A nanobody against a Lactobacillus DNA-packaging protein

An aspartate sits on a helix of the Lactobacillus DNA-packaging protein, with another acid beside it and a patch of nonpolar side chains a turn away. Polar and oily chemistry thus meet at the site this nanobody covers. All structures and binding outcomes described here are computed, not measured.

Target sequence: MSIDDLKTKVDDVALRRAQDFFKLPPGVDESIVKMDILAARRKIMGEVGEDLDSFYDDNPIFQAAVLLDAYTHYNNRDKDSTAMIFEHPAYKNDINALKDDYRVMLELYGPDVGNDDG

Starting nanobody sequence: QVQLVESGGGLVQPGRSLRLSCAASGYTLEYGSIAWYRQAPGKQRELVASILRSGFTVYADSVKGRFTISRDNGKNTVYLQMNSLKPEDTAVYYCNVPGSDYWGQGTQVTVSS

Predicted complex (target, then binder):
Amino acid sequence: MSIDDLKTKVDDVALRRAQDFFKLPPGVDESIVKMDILAARRKIMGEVGEDLDSFYDDNPIFQAAVLLDAYTHYNNRDKDSTAMIFEHPAYKNDINALKDDYRVMLELYGPDVGNDDG
Amino acid sequence: QVQLVESGGGLVQPGRSLRLSCAASGYTLEYGSIAWYRQAPGKQRELVASILRSGFTVYADSVKGRFTISRDNGKNTVYLQMNSLKPEDTAVYYCNVPGSDYWGQGTQVTVSS
């Protein structure tokens, strides 16, 4: 799934995973849940990196971080609750782990592999 | 404080196998990433394989399908199983904590008839 696809599309697997995490019945609030998933993905990928199309594929740390952020927005639209999620140890640890892994993957497969950056 | 000690290198014929070990101290491999690099004479050091914090293993294209990285958390040791060795695999192999200055002394692997 490309970076552009992750920013714009929520497939049935991702939607169902979020609905299960939120403890929602099938079909409930699908457009809202999709919007929260897309917002979480954009935020996390902007913080971690967007130069590796396959980095986020089947990544359990990314999936967990997306669910945590999306659930906070779904369950509580108060700006104060949003600030709390950024300080949650599990979310912060997930972001740091993604950044560490992204750096390794960029070395193997990044845009600079051909050494022609300028 | 962090120390990485590689072992298991040697001279082997093409097509044979070697298993490298990297014993770590001052760094808990279970909770962090670890990588194998290699440096052939006259070349830059290149990433060969890594275990990511996500648990994924990743490999350079040149070794994919032949090399396997693994770890033993009880021994705080990472391994590189190298199968179907080729002369172009000849290099000094190092383990490293990605993004850090922590490198081992290296172990020589020579693949030659």

Numbering is sequential along each chain, with no antibody scheme. The aspartate is the target's D101, hydrogen-bonded at the outset to the binder's R53 and S54 in CDR2. R53 also forms a salt bridge with target D100. The nonpolar patch, target V104, M105 and L108, lies under the binder's L47, L52, V58 and P98, while framework Y37 hydrogen-bonds to target E107.

Every mutation is in the binder. Each design is compared with the template, the best design so far, and its mutations carry forward only if it becomes the new template.

The first design combines F to K at position 56 with Y to H at position 59, both in CDR2, and its predicted binding outlook is positive. F56 rests on target N59, whereas K56 hydrogen-bonds to the backbone of target D57, in an acidic loop that plausibly suits lysine. H59 gives up a backbone hydrogen bond to target Y109 and only grazes it and L108, and binder S54 loses a bond to D101. The pair becomes the template.

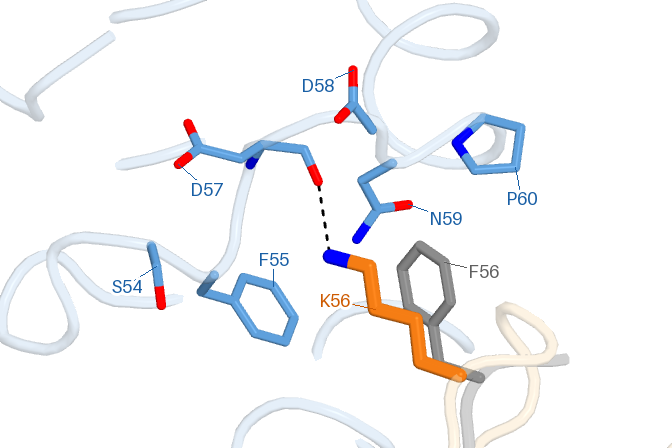
F to K at position 56 near target D57, D58 and N59, with the old side chain gray, the new one orange and target residues blue. The close-ups each come from a single predicted structure, whose polar contacts are dashed; the text follows the consensus of the predictions, so the two can differ.

Carrying S to F at position 54 and V to T at position 58, the modelled complex appears far less stable than the template. No reliable pose emerges. S54 had bonded through its backbone to target D101, and V58 had covered M105 and L108. A hydroxyl on that oily patch may be costly, as may the bulky ring.

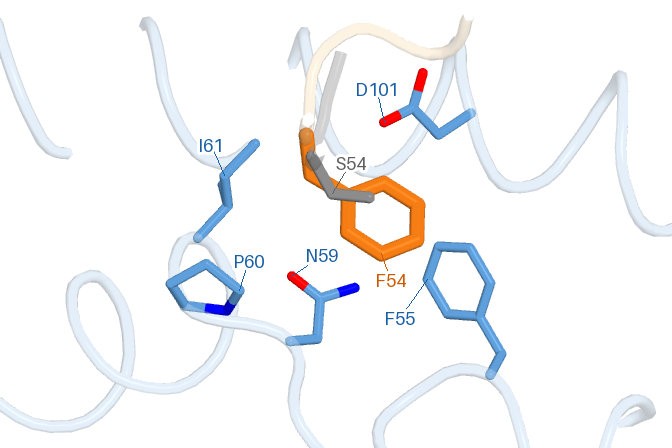
S to F at position 54, with target N59, I61 and D101.

If you make S to G at position 54 and H to Y at position 59, predicted binding drops steeply. G54 keeps the backbone bond to target D101, Y59 regains the one to Y109, and binder R53 shifts its packing from D101 to D100. These contacts hardly explain the loss, though glycine may loosen the loop.

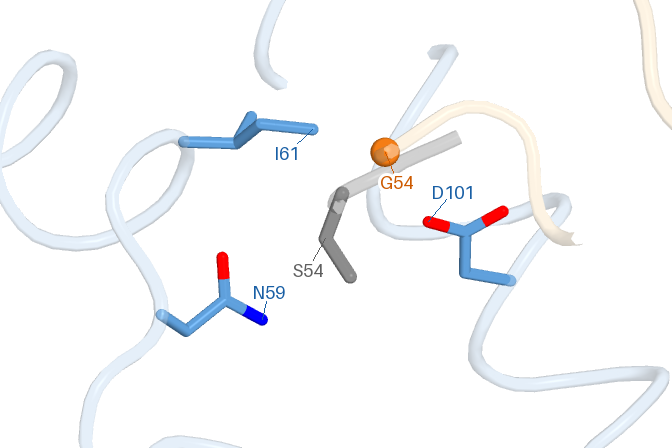
S to G at position 54, with target N59, I61 and D101.

For L to R at position 52 with H to F at position 59, the computed outlook is strongly negative. The binder cannot be placed with confidence. In the template, H59 is marginal, but L52 lies across target D101, V104 and M105, and arginine probably suits the nonpolar part of that surface poorly.

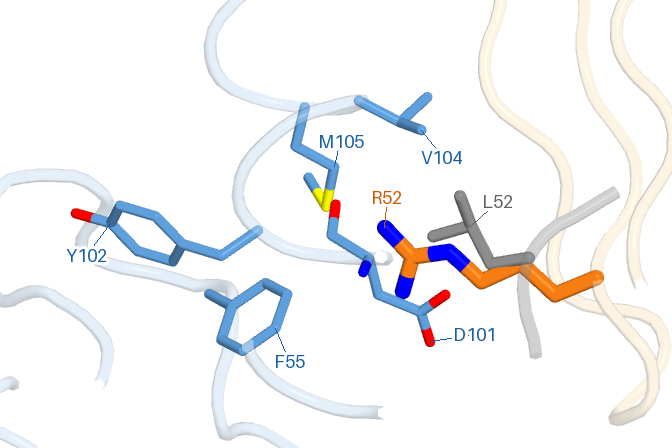
L to R at position 52, laid onto the earlier pose, with target D101, V104 and M105.

With S to G at position 50 and R to S at position 53, the complex is predicted to be much less stable. CDR2 position 50 loses its faint touch on target V104. S53 hydrogen-bonds to D101 and still meets A97, but gives up the salt bridge to D100 and the packing on D101. Either mutation could be responsible.

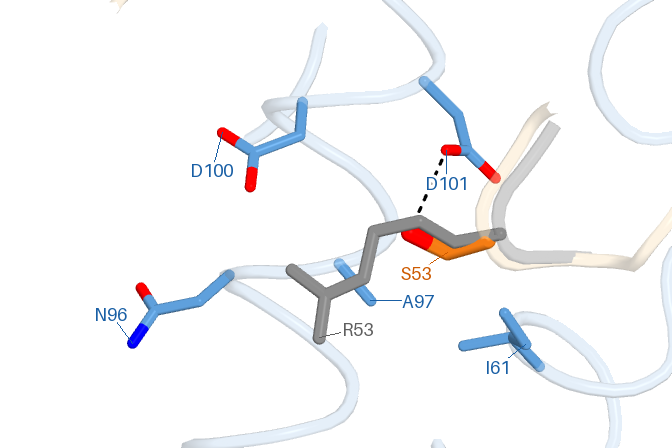
R to S at position 53, with target A97, D100 and D101.

Make L to S at position 52 and S to Q at position 54, and expected binding falls sharply. The model settles on no trustworthy arrangement. Serine is probably too small and polar to replace leucine over target V104 and M105, and glutamine's effect near D101 cannot be separated from that.

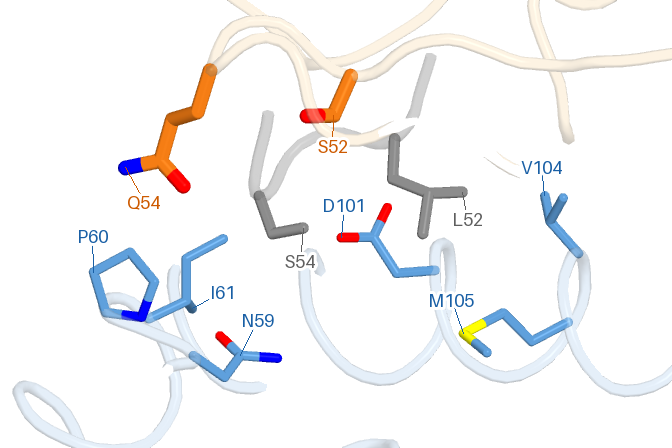
L to S at position 52 and S to Q at position 54, laid onto the earlier pose, with target I61, D101, V104 and M105.

The predicted outlook for L to I at position 52 with P to F at position 98, in CDR3, is very unfavorable. The pose is again uncertain. Both original residues press on target V104, so isoleucine's different branching or phenylalanine's bulk could spoil the fit, although both are nonpolar.

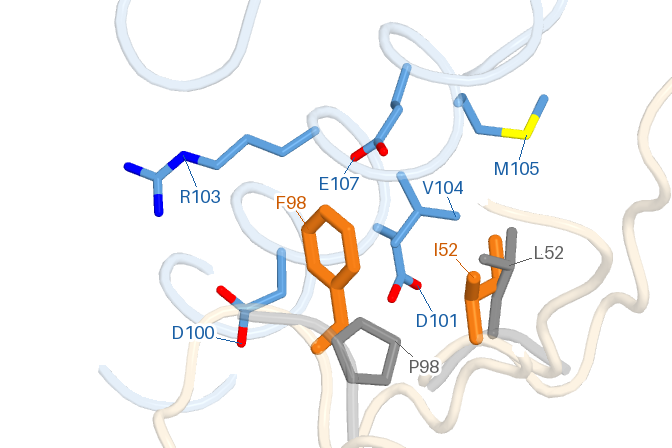
L to I at position 52 and P to F at position 98, with target D101, R103 and V104.

Carrying L to F at position 52 and S to K at position 54, the computed complex looks far less stable. It has no dependable geometry. Lysine might seem a natural partner for target D101, but it arrives with a rigid ring that may not fit where leucine meets V104 and M105.

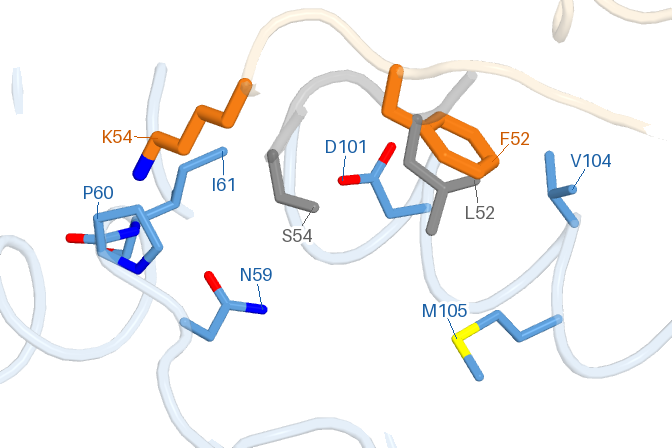
L to F at position 52 and S to K at position 54, laid onto the earlier pose, with target D101, V104 and M105.

If you make R to N at position 53 and G to S at position 99, predicted binding goes up. N53 lacks the salt bridge to target D100, but keeps the packing on A97 and D101 and the backbone bond to D101, adding hydrogen bonds to D101 and the backbone of A97. A short amide, able to donate and accept, seems well matched here. In CDR3, S99 leans on D100, where glycine had no steady contact. Both mutations enter the template.

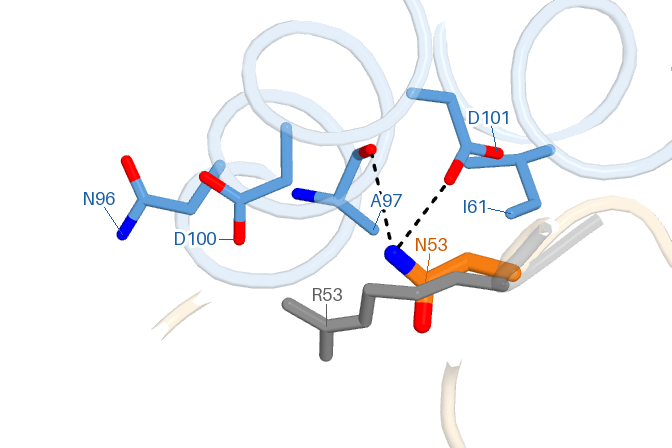
R to N at position 53, with target A97, D100 and D101.

For N to S at position 53 with S to G at position 54, the modelled outlook is negative. S53 retains hydrogen bonding to target D101 but loses A97 and the packing on D101. G54 loses its backbone bond and merely brushes I61 and D101. Binder S50 and P98 gain packing while V58 leaves target Y109, and the thinner hold around D101 probably dominates.

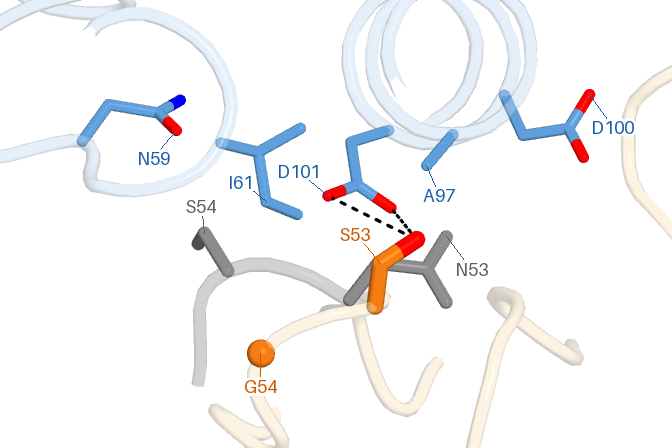
N to S at position 53 and S to G at position 54, with target I61, A97 and D101.

With S to Y at position 33, in CDR1, and S to T at position 50, the modelled complex appears much less stable. S33 only skims target D101, whereas Y33 lies against V104, and T50 touches V104 as lightly as serine does. The contacts leave the loss unexplained, though crowding is possible.

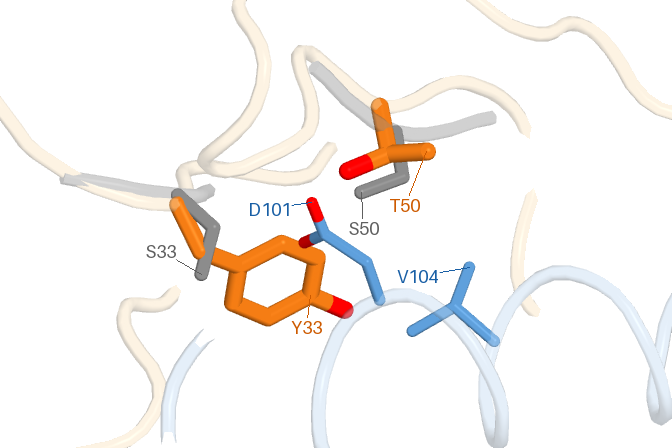
S to Y at position 33 and S to T at position 50, with target D101 and V104.

Make S to Y at position 50 and N to A at position 53, and computed binding drops a long way. No convincing pose is found. Alanine cannot supply side-chain hydrogen bonds around target A97 and D101, and tyrosine may be too large for serine's place near V104.

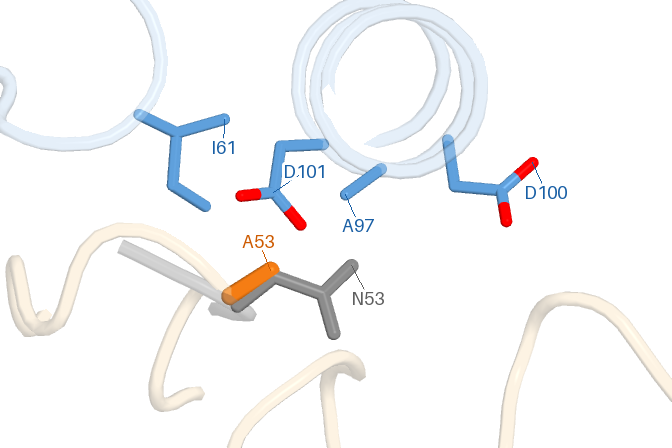
N to A at position 53, with target A97, D100 and D101.

The predicted outlook for N to D at position 53 with K to R at position 56 is strongly negative. D53 keeps asparagine's packing and backbone bond to target D101, but loses the other hydrogen bonds and brings negative charge close to D100 and D101. Repulsion is a likely cause. R56 also trades the backbone of target D57 for that of target S54, and rests on M105.

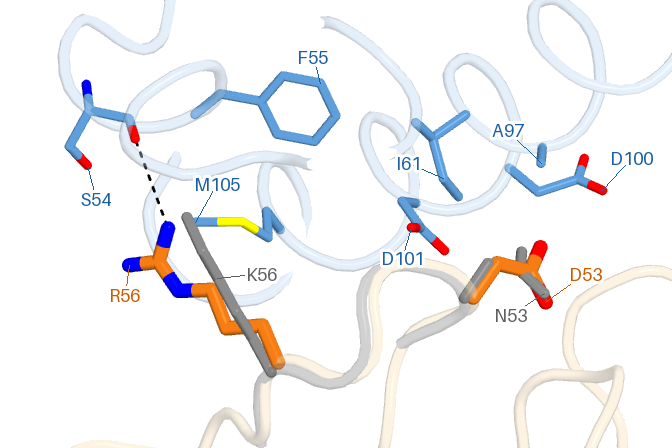
N to D at position 53 and K to R at position 56, with target S54, D100, D101 and M105.

Carrying L to F at position 52 and N to S at position 53, the complex is expected to be far less stable. Its pose is unresolved. S53 has appeared in designs that keep a pose, so suspicion falls mainly on replacing the leucine over target V104 and M105.

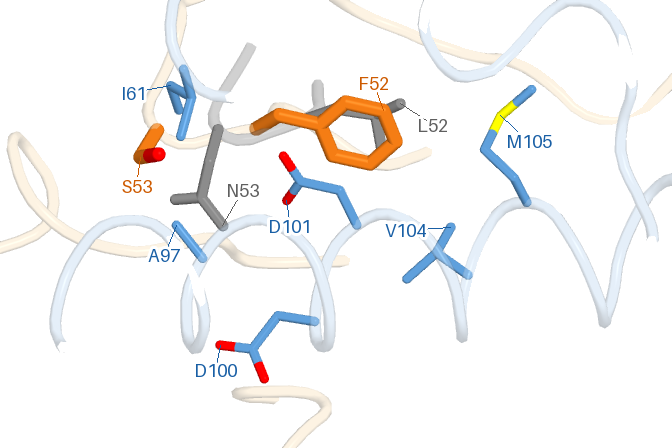
L to F at position 52 and N to S at position 53, with target A97, D101, V104 and M105.

If you make S to Q at position 54 and S to L at position 99, predicted binding stays about level. Q54 keeps the backbone bond to target D101 and reaches N59 and I61, while L99 leans on D100 as serine does. The template stands. Glutamine evidently can fit, which points to L52's replacement in the earlier design containing Q54.

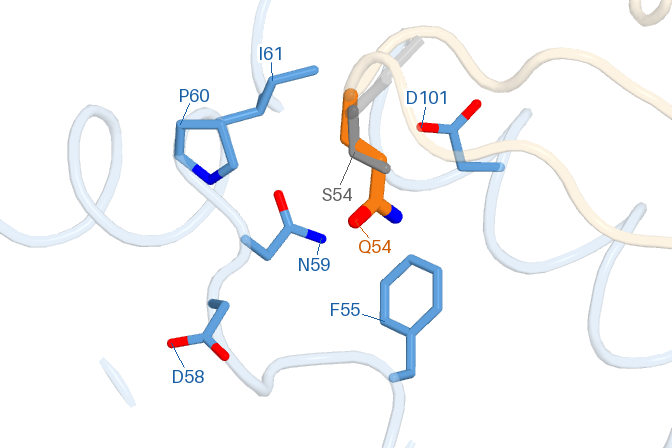
S to Q at position 54, with target N59, I61 and D101.

For S to P at position 50 with L to N at position 52, the computed outlook is very unfavorable. The binder finds no assured placement. Proline may distort the strand leading into the CDR2 loop, and asparagine puts a polar amide where leucine covered target V104 and M105.

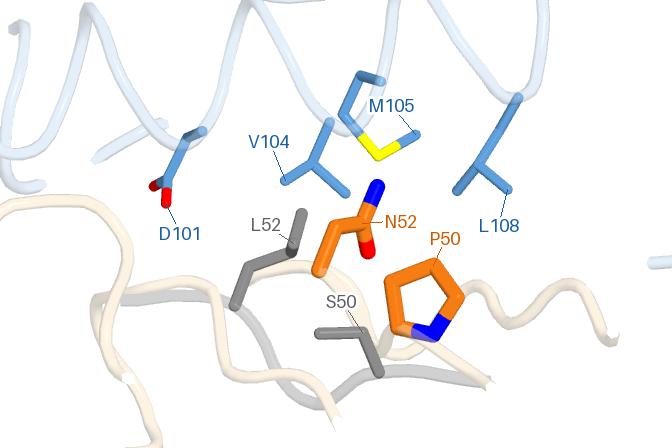
L to N at position 52 and S to P at position 50, with target D101, V104, M105 and L108.

With L to T at position 52 and N to Q at position 53, the predicted complex appears much less stable. No pose can be trusted. Threonine offers target V104 and M105 less nonpolar surface, and glutamine's extra carbon may carry the amide past A97 and D101.

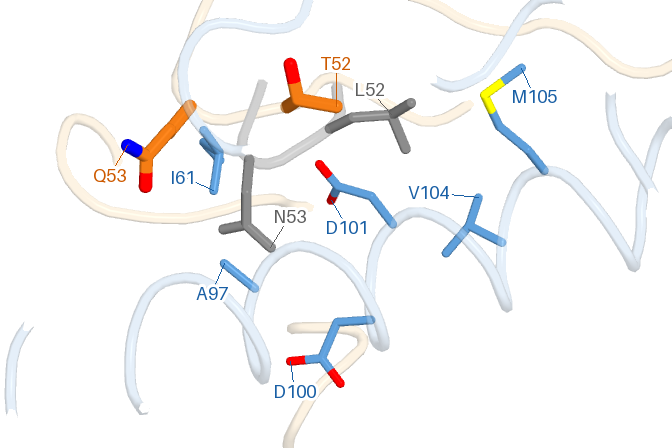
L to T at position 52 and N to Q at position 53, laid onto the earlier pose, with target A97, D101, V104 and M105.

Make S to T at position 54 and P to V at position 98, and predicted binding rises. T54 preserves the backbone bond to target D101 and adds packing on I61, plausibly through its methyl group. V98 loses a backbone bond that proline makes to target R103 in the template, but covers D100 as well as V104. Binder S99 now bonds to R103 and L47 reaches V104, although V58 leaves Y109. The pair becomes the template, with the credit undivided.

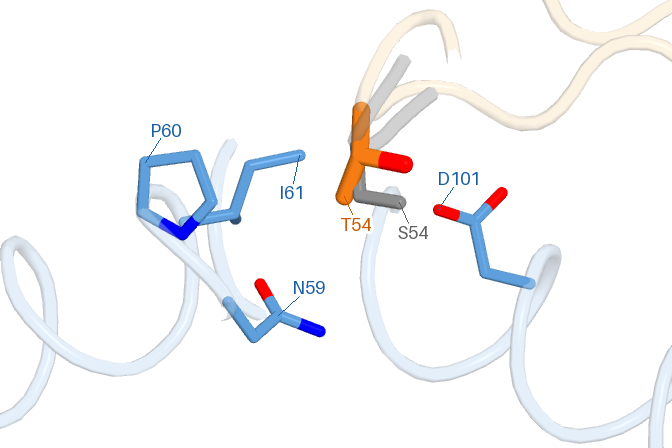
S to T at position 54, with target N59, I61 and D101.

The modelled outlook for N to S at position 53 with H to Y at position 59 is negative. Histidine and tyrosine both make a backbone bond to target Y109 here. S53 still bonds to D101 but loses A97 and the packing on D101. Binder T54 also loses its bond to D101, and a new one from S33 apparently fails to compensate.

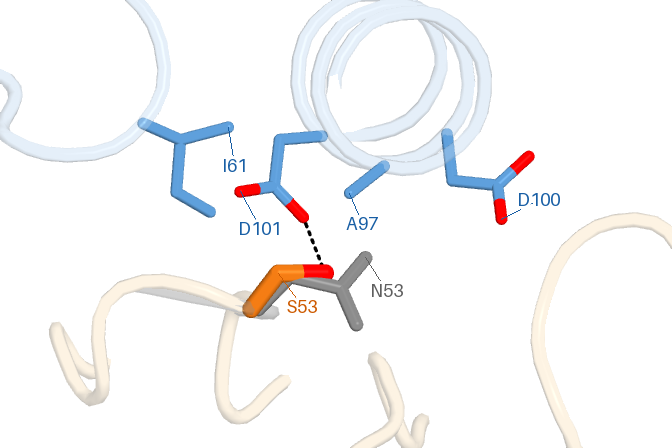
N to S at position 53, with target A97, D100 and D101.

The best design is therefore the template carrying N53, T54, K56, H59, V98 and S99. It has a confidently modelled interface and is predicted to bind far better than the starting nanobody.

Final sequence: QVQLVESGGGLVQPGRSLRLSCAASGYTLEYGSIAWYRQAPGKQRELVASILNTGKTVHADSVKGRFTISRDNGKNTVYLQMNSLKPEDTAVYYCNVVSSDYWGQGTQVTVSS

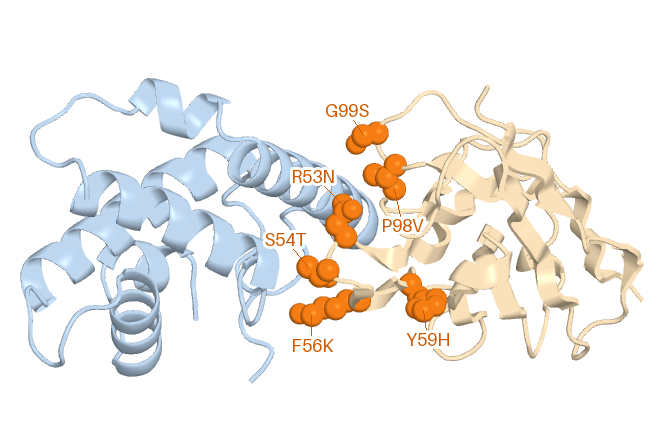
The whole final complex, with the target pale blue, the binder pale orange and side chains that differ from the start as orange spheres.

The predictions favor a binder that hydrogen-bonds around target D101 and covers the nonpolar patch beside it. Mutations always come in pairs, so each positional preference is an inference. Leucine at binder position 52 spans D101, V104 and M105, and every design replacing it loses a reliable pose. L47 and V58 extend the cover to L108, and compact, nonpolar V98 meets V104 and D100.

At position 53 the predictions favor asparagine, a neutral amide reaching both A97 and D101. Position 54 suits threonine, which packs on I61 while its backbone bonds to D101, and tolerates serine or glutamine. Around the rim, Y37 bonds to target E107, H59 to Y109, and S99 to D100 and R103. K56 arrives together with H59, but is not among the main final contacts.

The predictions argue against replacing L52, putting an acid at position 53, putting glycine at position 54, or exchanging the small serine at position 50. Extra contacts alone do not ensure better predicted binding: the designs that advance keep L52 and refine the fit around it.